Edits to a nanobody directed at a ProQ/FINO family protein

A histidine projecting from a helix of the target, the ProQ/FINO family protein of Rhodoblastus acidophilus, marked the place where the third binding loop (CDR3) of a 122-residue nanobody came to rest. The site continued along that helix, across a neighbouring loop and out to the target's N-terminus. All structures and binding effects described here were computed, and none was measured.

Target sequence: MNKTAKARCNAARDLLHAKWPTAFAGRGCSKKPLAIGITKQIMTELPEIGFHRLTAALSDYCSGPTYLRNVIEGAPRVGLDGRPCGVVSPDEASYAAQRLADWKTHRDAKSVERAAQ

Starting nanobody: QVQLQESGGGLVQAGGSLRLSCAVSGSNINILSLDWYRQAPGKQRELVASLISLVLIDYADSVKGRFTITRDNAKNTVYLQMNSLKPEDTAVYYCHADLYESEDSDDVEDYWGQGTQVTVSS

This is the structural model for those sequences.
């Protein structure tokens, strides 16, 4: 994802945070696992965002360590109203842990690369 | 080039179960979502289940509690487990992906499988 696409993701994420601040944390902040079904609800209440833009923004939101480290088995998921709505399953937690481990491996490789400069 | 190939369709009696598979191949840096759509005769294609960032799930109302989208962590495969099937579930089921084709892409691209027929007899 290039700088232009990242800027669009940031703008869409800022819109989601502004509209539903109890569900979507700001960038760099700790993020609660989102409820199953939240994408369809967003498309109903904010159709102008468009499905492709929404999927890019949500993928960006859910891919970082501030989201993944909270996706643990039994953790409550948050709905658009900020209330608990379901829990993280064992399979979802296992996948998130793998994603987080991969993220850390990639970060550590970049740190070694920068230090050698 | 992303390629998607569905399998697991077939004929089943009402109340039965099927599991669809979608094998994802190709160089694939930024998959944003993996989704299942379906199209019944005379109807528009509709979203059935979506898996965004491989951790965020959504379902059409008509399949909630009956269908489950999952991914095998060790494979590039997404599944649709379909339980308590009804004649109304009869359709061609399509695997779909939204993605960026490369690190330098600035637009989302989408890819479709060829579809697999599911027929539920009463």
């Amino acid at each position: 994802m290039n700088k232009t696409a990242k800027a669009r993701c940031n703008a869409a994420r800022d819109l989601l945070h502004a509209k539903w601040p109890t569900a979507f944390a700001g960038r760099g902040c700790s993020k609660k696992p989102l409820a199953i079904g939240i994408t369809k609800q967003i498309m109903t209440e904010l159709p102008e965002i468009g499905f492709h833009r929404l999927t890019a923004a949500l993928s960006d939101y859910c891919s970082g360590p501030t989201y993944l480290r909270n996706v643990i088995e039994g953790a409550p998921r948050v709905g658009l109203d900020g209330r608990p709505c379901g829990v993280v399953s064992p399979d979802e937690a296992s996948y998130a842990a793998q994603r987080l481990a991969d993220w850390k491996t990639h970060r550590d490789a970049k740190s070694v690369e920068r230090a050698a400069q | 080039q992303v390629q998607l190939q569905e399998s697991g369709g077939g004929l089943v009696q009402a109340g039965g179960s099927l599991r669809l598979s979608c094998a994802v191949s190709g160089s694939n840096i930024n998959i944003l979502s993996l989704d299942w759509y379906r199209q019944a005769p005379g109807k528009q294609r509709e979203l059935v289940a979506s898996l965004i960032s491989l951790v965020l799930i959504d379902y059409a109302d008509s399949v909630k509690g009956r269908f489950t989208i999952t991914r095998d962590n060790a494979k590039n495969t997404v599944y649709l487990q379909m339980n308590s099937l009804k004649p109304e579930d009869t359709a061609v089921y399509y695997c779909h992906a939204d993605l960026y084709e490369s690190e330098d892409s600035d637009d989302v691209e989408d890819y479709w499988g060829q579809g697999t027929q599911v027929t539920v007899s009463s």

Residues were numbered sequentially along each chain, without an antibody numbering scheme. Each mutant was built from, and compared with, the working design, meaning the best one obtained up to that point.

(1) The double mutant S53T, Y100Q ranked lower than the starting design. Ser53, in the nanobody's CDR2, had lain against target Ser59 and hydrogen-bonded to its backbone and to target Ser63, while its own backbone bonded to target Arg99. Tyr100, in CDR3, had covered target Met1 and Ala5. Threonine added a methyl group at a closely engaged position, and glutamine removed an aromatic surface. The mutant could not be placed reliably on the target, and the two effects could not be separated.

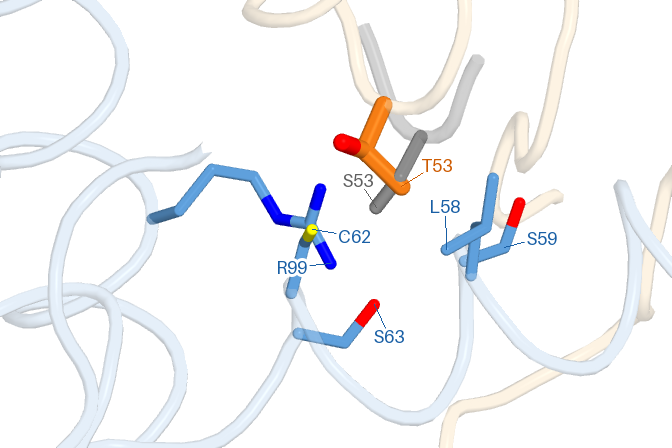
The S53T edit near target Ser59, Ser63 and Arg99, with the old side chain in gray, the new one in orange and target residues in blue. In every panel, a dashed line is a polar contact in that particular model; the description keeps to bonds found in a majority of the models.

(2) S53P with D58W underperformed in silico. Proline had no hydroxyl to continue the side-chain hydrogen bonds of Ser53, and it restricted the CDR2 backbone. Nanobody Asp58 had nestled against target Gly37, Thr39 and Lys40, accepting hydrogen bonds from the backbone of the last two, a role for which a bulky indole was poorly suited. No dependable complex emerged, and either edit might have been responsible.

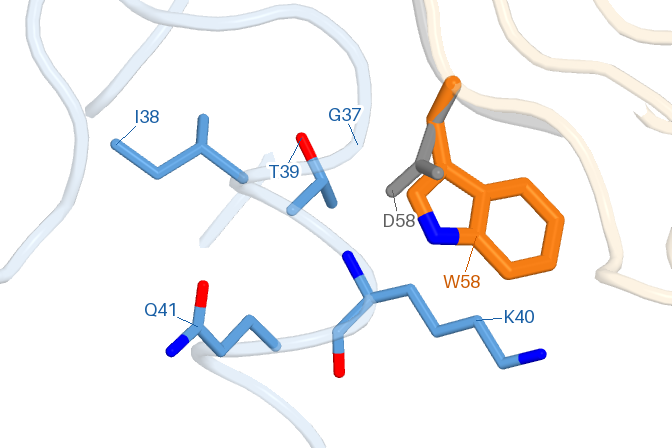
D58W, laid onto the earlier design's pose, beside target Gly37, Thr39 and Lys40.

(3) The I52L mutant was predicted to bind more weakly. Ile52 of CDR2 had fitted among target Thr39, Thr55, Leu58 and Ser59, whereas with leucine the nanobody's position became uncertain. Because the two side chains match in size and differ in where they branch, the result suggested that shape mattered here as well as hydrophobicity.

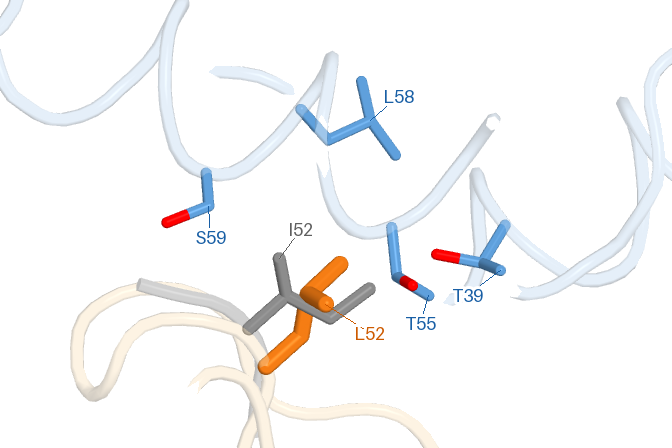
I52L among target Thr39, Thr55, Leu58 and Ser59.

(4) V108I lowered the ranking. Val108 of CDR3 had leaned on target His52, the histidine noted above. Isoleucine was only one carbon larger, yet the model gave no trustworthy arrangement for it. There may have been little spare room beside the imidazole ring, although no new contacts were available to confirm this. The starting design remained the working design.

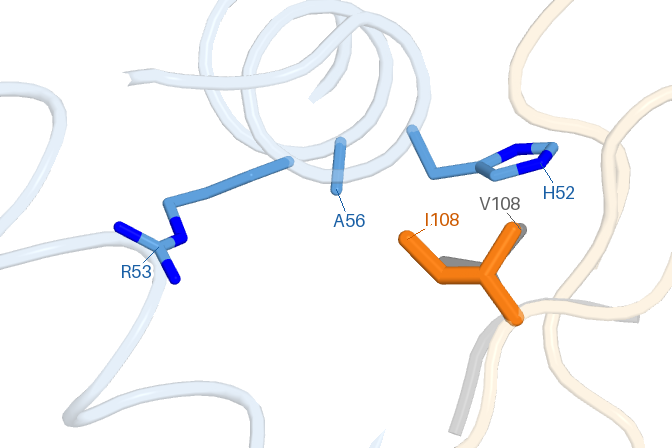
V108I, overlaid on the earlier design's pose, near target His52, Arg53 and Ala56.

(5) With D107E, the nanobody was predicted to bind more tightly. Asp107 of CDR3 had formed a salt bridge with target Arg8, but the longer glutamate held no persistent contact with the target. Nanobody Asn73 also lost touch with target Tyr95, and nanobody Ser105 lost its backbone hydrogen bond to target Asn2. The contacts therefore did not explain the gain. This mutant became the working design.

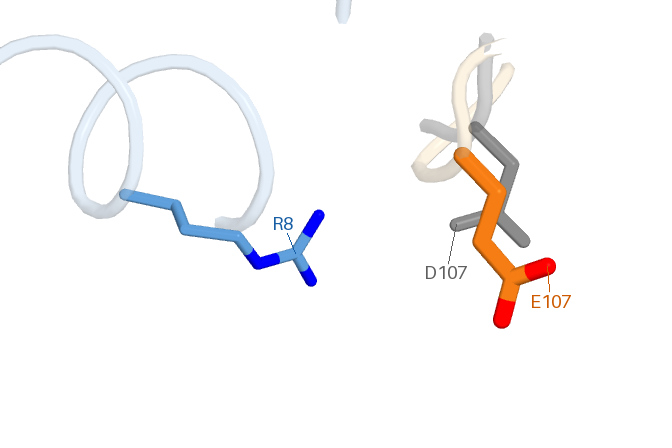
D107E shown with target Arg8.

(6) D58Y ranked far lower than the working design, and its orientation on the target was unresolved. This time the CDR2 aspartate was replaced on its own. A short carboxylate is well suited to accepting hydrogen bonds from neighbouring backbone amides, such as those of target Thr39 and Lys40. Tyrosine probably could neither reproduce those bonds nor fit so close to target Gly37, in keeping with the earlier tryptophan mutant.

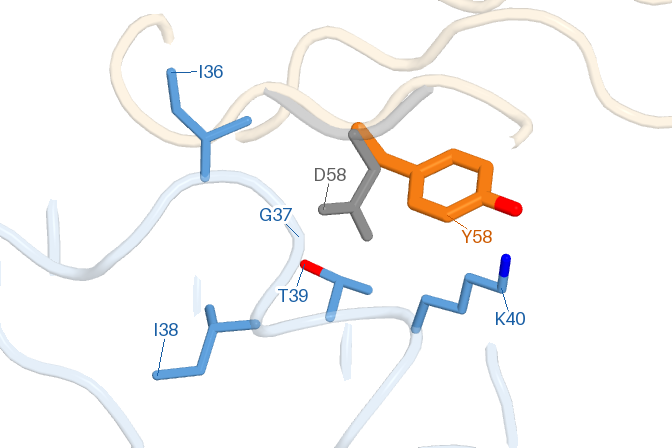
D58Y, superimposed on the earlier design's pose, beside target Ile36 through Lys40.

(7) Weaker binding was predicted for the pair I52T and L54F. Threonine kept the branching pattern of nanobody Ile52 but offered a smaller, more polar surface to target Thr39, Thr55, Leu58 and Ser59. Leu54, also in CDR2, had only grazed target Tyr95 and Arg99 in the working design, and phenylalanine placed a larger ring at that edge. The modelled complex was unreliable, and the loss could not be assigned to one edit.

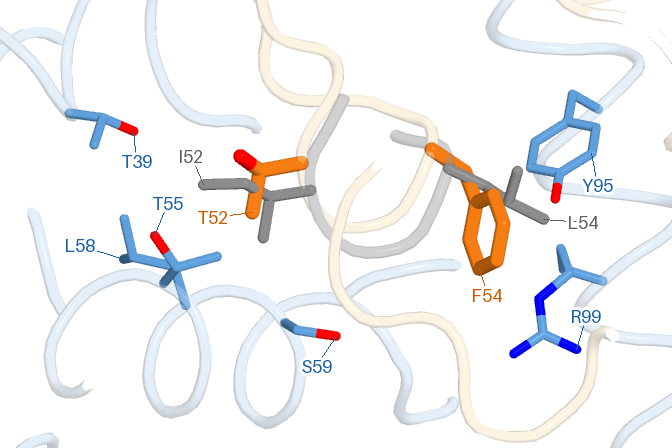
I52T and L54F with target Thr39, Thr55, Leu58, Ser59, Tyr95 and Arg99.

(8) L56M underperformed by a wide margin in silico. Leu56 of CDR2 had occupied a hydrophobic pocket formed by target Leu34, Ile38, Leu58 and Cys62. Methionine is also nonpolar, but it is unbranched and more flexible, and it gave no well-defined binding mode. The pocket appeared to need the compact, forked end of leucine.

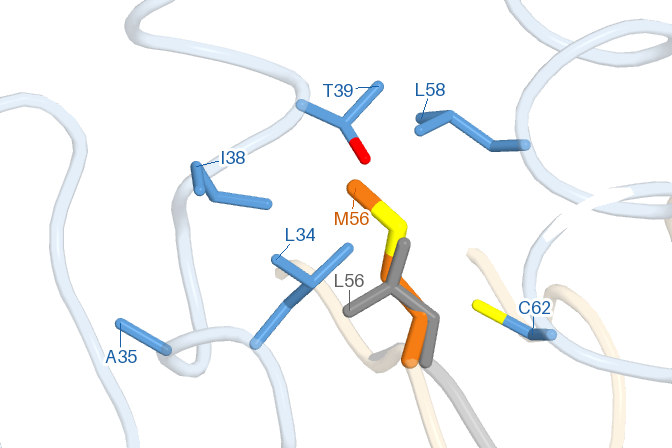
L56M, placed on the earlier design's pose, among target Leu34, Ile38, Leu58 and Cys62.

(9) S53T, now made alone, was predicted to bind much more weakly. In the working design, nanobody Ser53 had sat against target Ser59, hydrogen-bonding to that residue's backbone and, through its own backbone, to target Arg99. Threonine retained the hydroxyl, yet the nanobody could no longer be positioned with confidence. The added methyl group most likely crowded the target helix or turned the hydroxyl away from its partner. This edit could have accounted for the first mutant's result, which left the effect of Y100Q unknown.

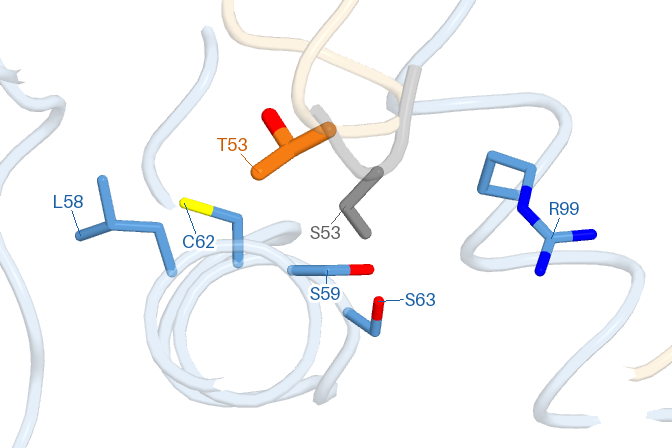
S53T near target Leu58, Ser59, Cys62, Ser63 and Arg99.

(10) The ranking fell sharply with L32Y. Leu32, in CDR1, had rested on target Ala56 and Ser59, small residues on the same helix as His52. The tyrosine mutant yielded no credible complex. A long, rigid ring at this close approach may have held the nanobody away from the helix.

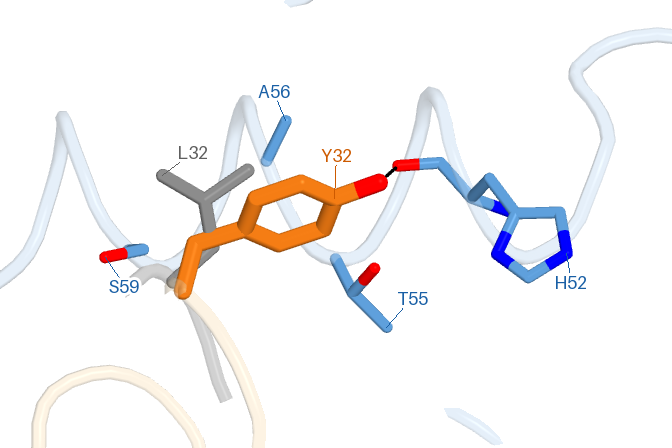
L32Y beside target His52, Thr55, Ala56 and Ser59.

(11) L54G combined with D106E outperformed the working design in silico. Nanobody Leu54 had made only marginal contact with target Tyr95 and Arg99, and glycine still brushed Tyr95, so little was given up. In CDR3, Asp106 had engaged target Arg8 only through a backbone hydrogen bond. Glu106 kept that bond, added a salt bridge to Arg8 and lay against target Asn2 and Thr4. Nanobody Glu107 now paired with Arg8 as well. The longer reach of glutamate offered a plausible explanation, but glycine might also have eased the CDR2 turn, and neither edit was tested alone. Both were carried forward.

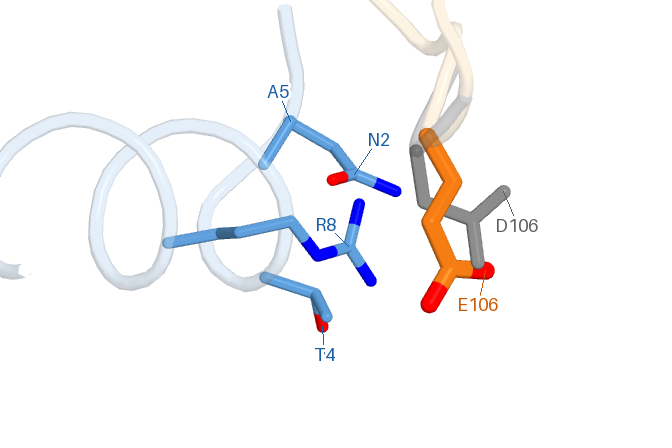
D106E with target Asn2, Thr4, Ala5 and Arg8.

(12) G54I was predicted to weaken binding greatly. Nanobody Gly54 had only skimmed target Tyr95, and isoleucine left the complex poorly defined. Leucine had been accommodated here earlier, so size alone was an unlikely cause. Branching next to the backbone may instead have disfavored the conformation that CDR2 needed.

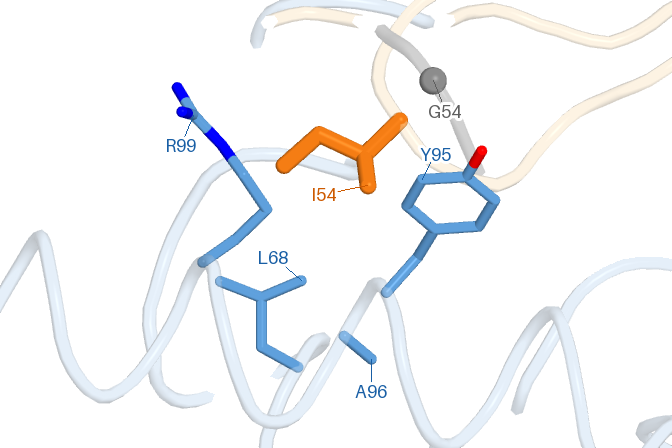
G54I near target Leu68, Tyr95, Ala96 and Arg99.

(13) D98V ranked far higher. Asp98 of CDR3 had hydrogen-bonded to target His52 and Thr55 and pressed against the latter. Valine gave up those bonds, stayed against Thr55 and made a nonpolar contact with target Phe51. Nanobody Ile52 regained contact with target Thr55, and the backbone of nanobody Tyr59 formed a hydrogen bond with target Lys40. Meanwhile nanobody Tyr100 and Glu103 released target Met1, and nanobody Ser105 lost a backbone bond to target Asn2. The hydrogen bonds of Asp98 may not have repaid the cost of stripping water from a charge next to an aromatic ring, a cost that valine avoided. The mutant became the working design.

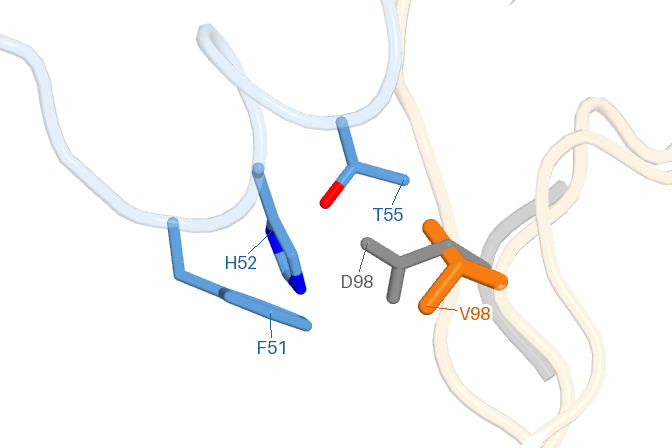
D98V beside target Phe51, His52 and Thr55.

(14) Much weaker binding was predicted for D110K. Asp110 of CDR3 had lain against target His52 and hydrogen-bonded to it, whereas lysine found no lasting partner. Nanobody Val98 lost target Phe51, nanobody Leu32 lost target Ser59, and the bond from nanobody Tyr59 to target Lys40 disappeared. A hydrogen bond from nanobody Asp104 to target Asn2 and a renewed salt bridge from nanobody Glu106 to target Arg8 did not compensate. The carboxylate probably helped to seat CDR3 on the histidine, which a long, positive side chain could not do.

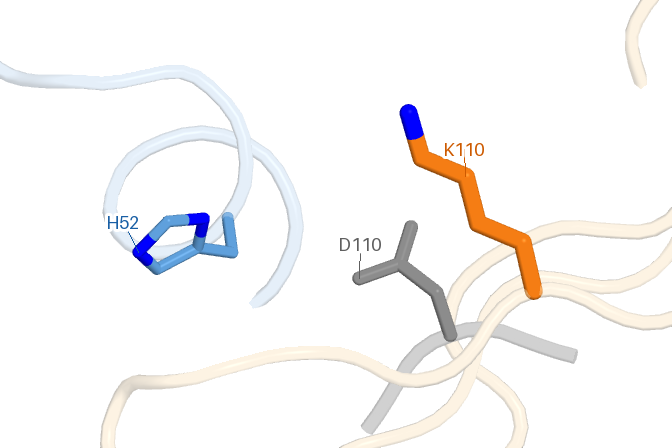
D110K shown with target His52.

(15) L56M, made in the current working design, ranked far lower. Nanobody Leu56 had still filled the pocket of target Leu34, Ile38, Leu58 and Cys62, and methionine again left the nanobody without a reliable placement. The same result in two backgrounds strengthened the inference that this pocket selected for side-chain shape.

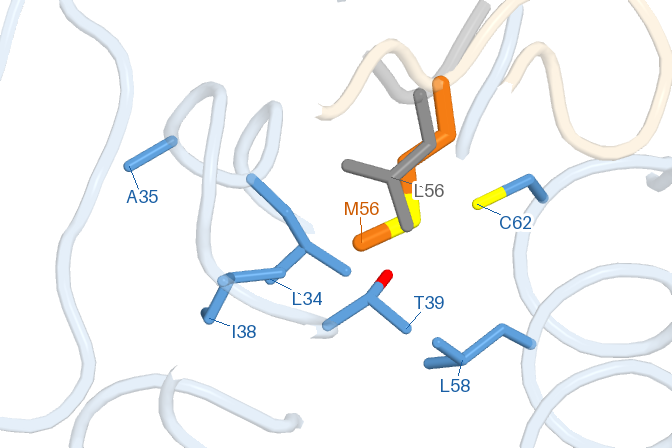
L56M, mapped onto the earlier design's pose, near target Leu34, Ile38, Leu58 and Cys62.

(16) S33Q underperformed the working design in silico. Ser33 of CDR1 had scarcely reached target Thr55, while glutamine hydrogen-bonded to it and lay against both it and target Phe51. Nanobody Ser53 also gained a bond to target Ser63, and nanobody Asp58 a contact with target Lys40. However, CDR2 lost the contacts of Ile52 with target Thr55 and of Ile57 with target Ile36, along with the bond from Asp58 to the backbone of target Thr39. Glutamine seemed to have won its contacts by shifting CDR2, and the edit was not kept.

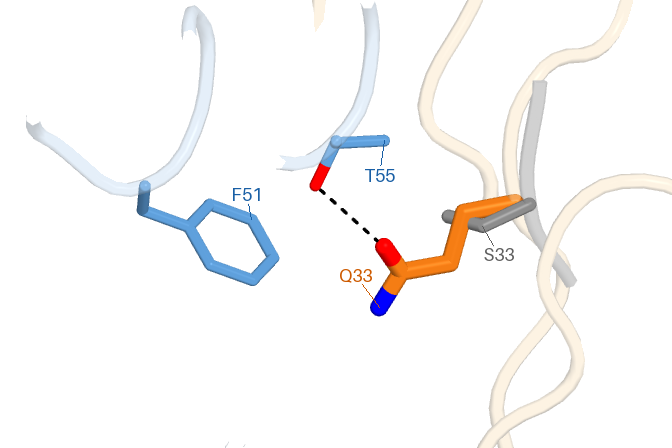
S33Q beside target Phe51 and Thr55.

The best design overall was mutant 13, which carried L54G, D98V, D106E and D107E. It ranked far higher than the starting nanobody, and its interface was predicted with confidence.

Final nanobody: QVQLQESGGGLVQAGGSLRLSCAVSGSNINILSLDWYRQAPGKQRELVASLISGVLIDYADSVKGRFTITRDNAKNTVYLQMNSLKPEDTAVYYCHAVLYESEDSEEVEDYWGQGTQVTVSS

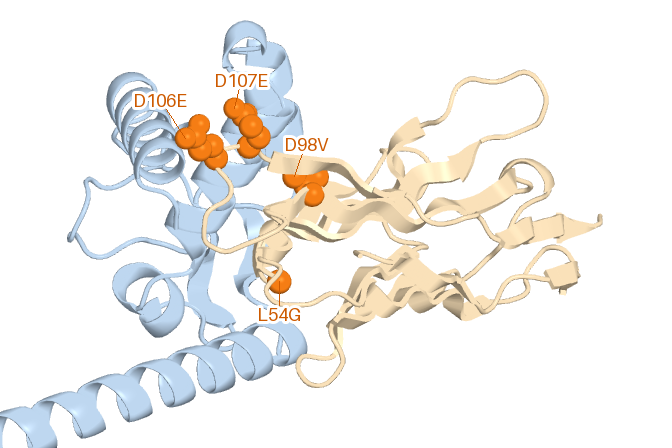
The whole final complex, with the target in pale blue, the nanobody in pale orange and the side chains that differ from the start as orange spheres.

Taken together, the predictions favored a closely fitted CDR2. They called for leucine at nanobody position 56 in the pocket of target Leu34, Ile38, Leu58 and Cys62, isoleucine at 52 between target Thr39 and the helix, serine at 53 against target Ser59, and aspartate at 58 facing the backbone of target Thr39 and Lys40. Glycine suited nanobody position 54, although it was tested only alongside D106E. In CDR1, the models preferred leucine at 32 and a small residue at 33.

In CDR3, the predictions favored a small hydrophobic side chain at 98 against target Phe51 and Thr55, valine at 108 and aspartate at 110 around target His52, and glutamates at 106 and 107 near target Arg8. They disfavored aromatic rings at nanobody positions 32 and 58, branching next to the backbone at 53 and 54, a positive charge at 110, and even conservative hydrophobic swaps at 52, 56 and 108.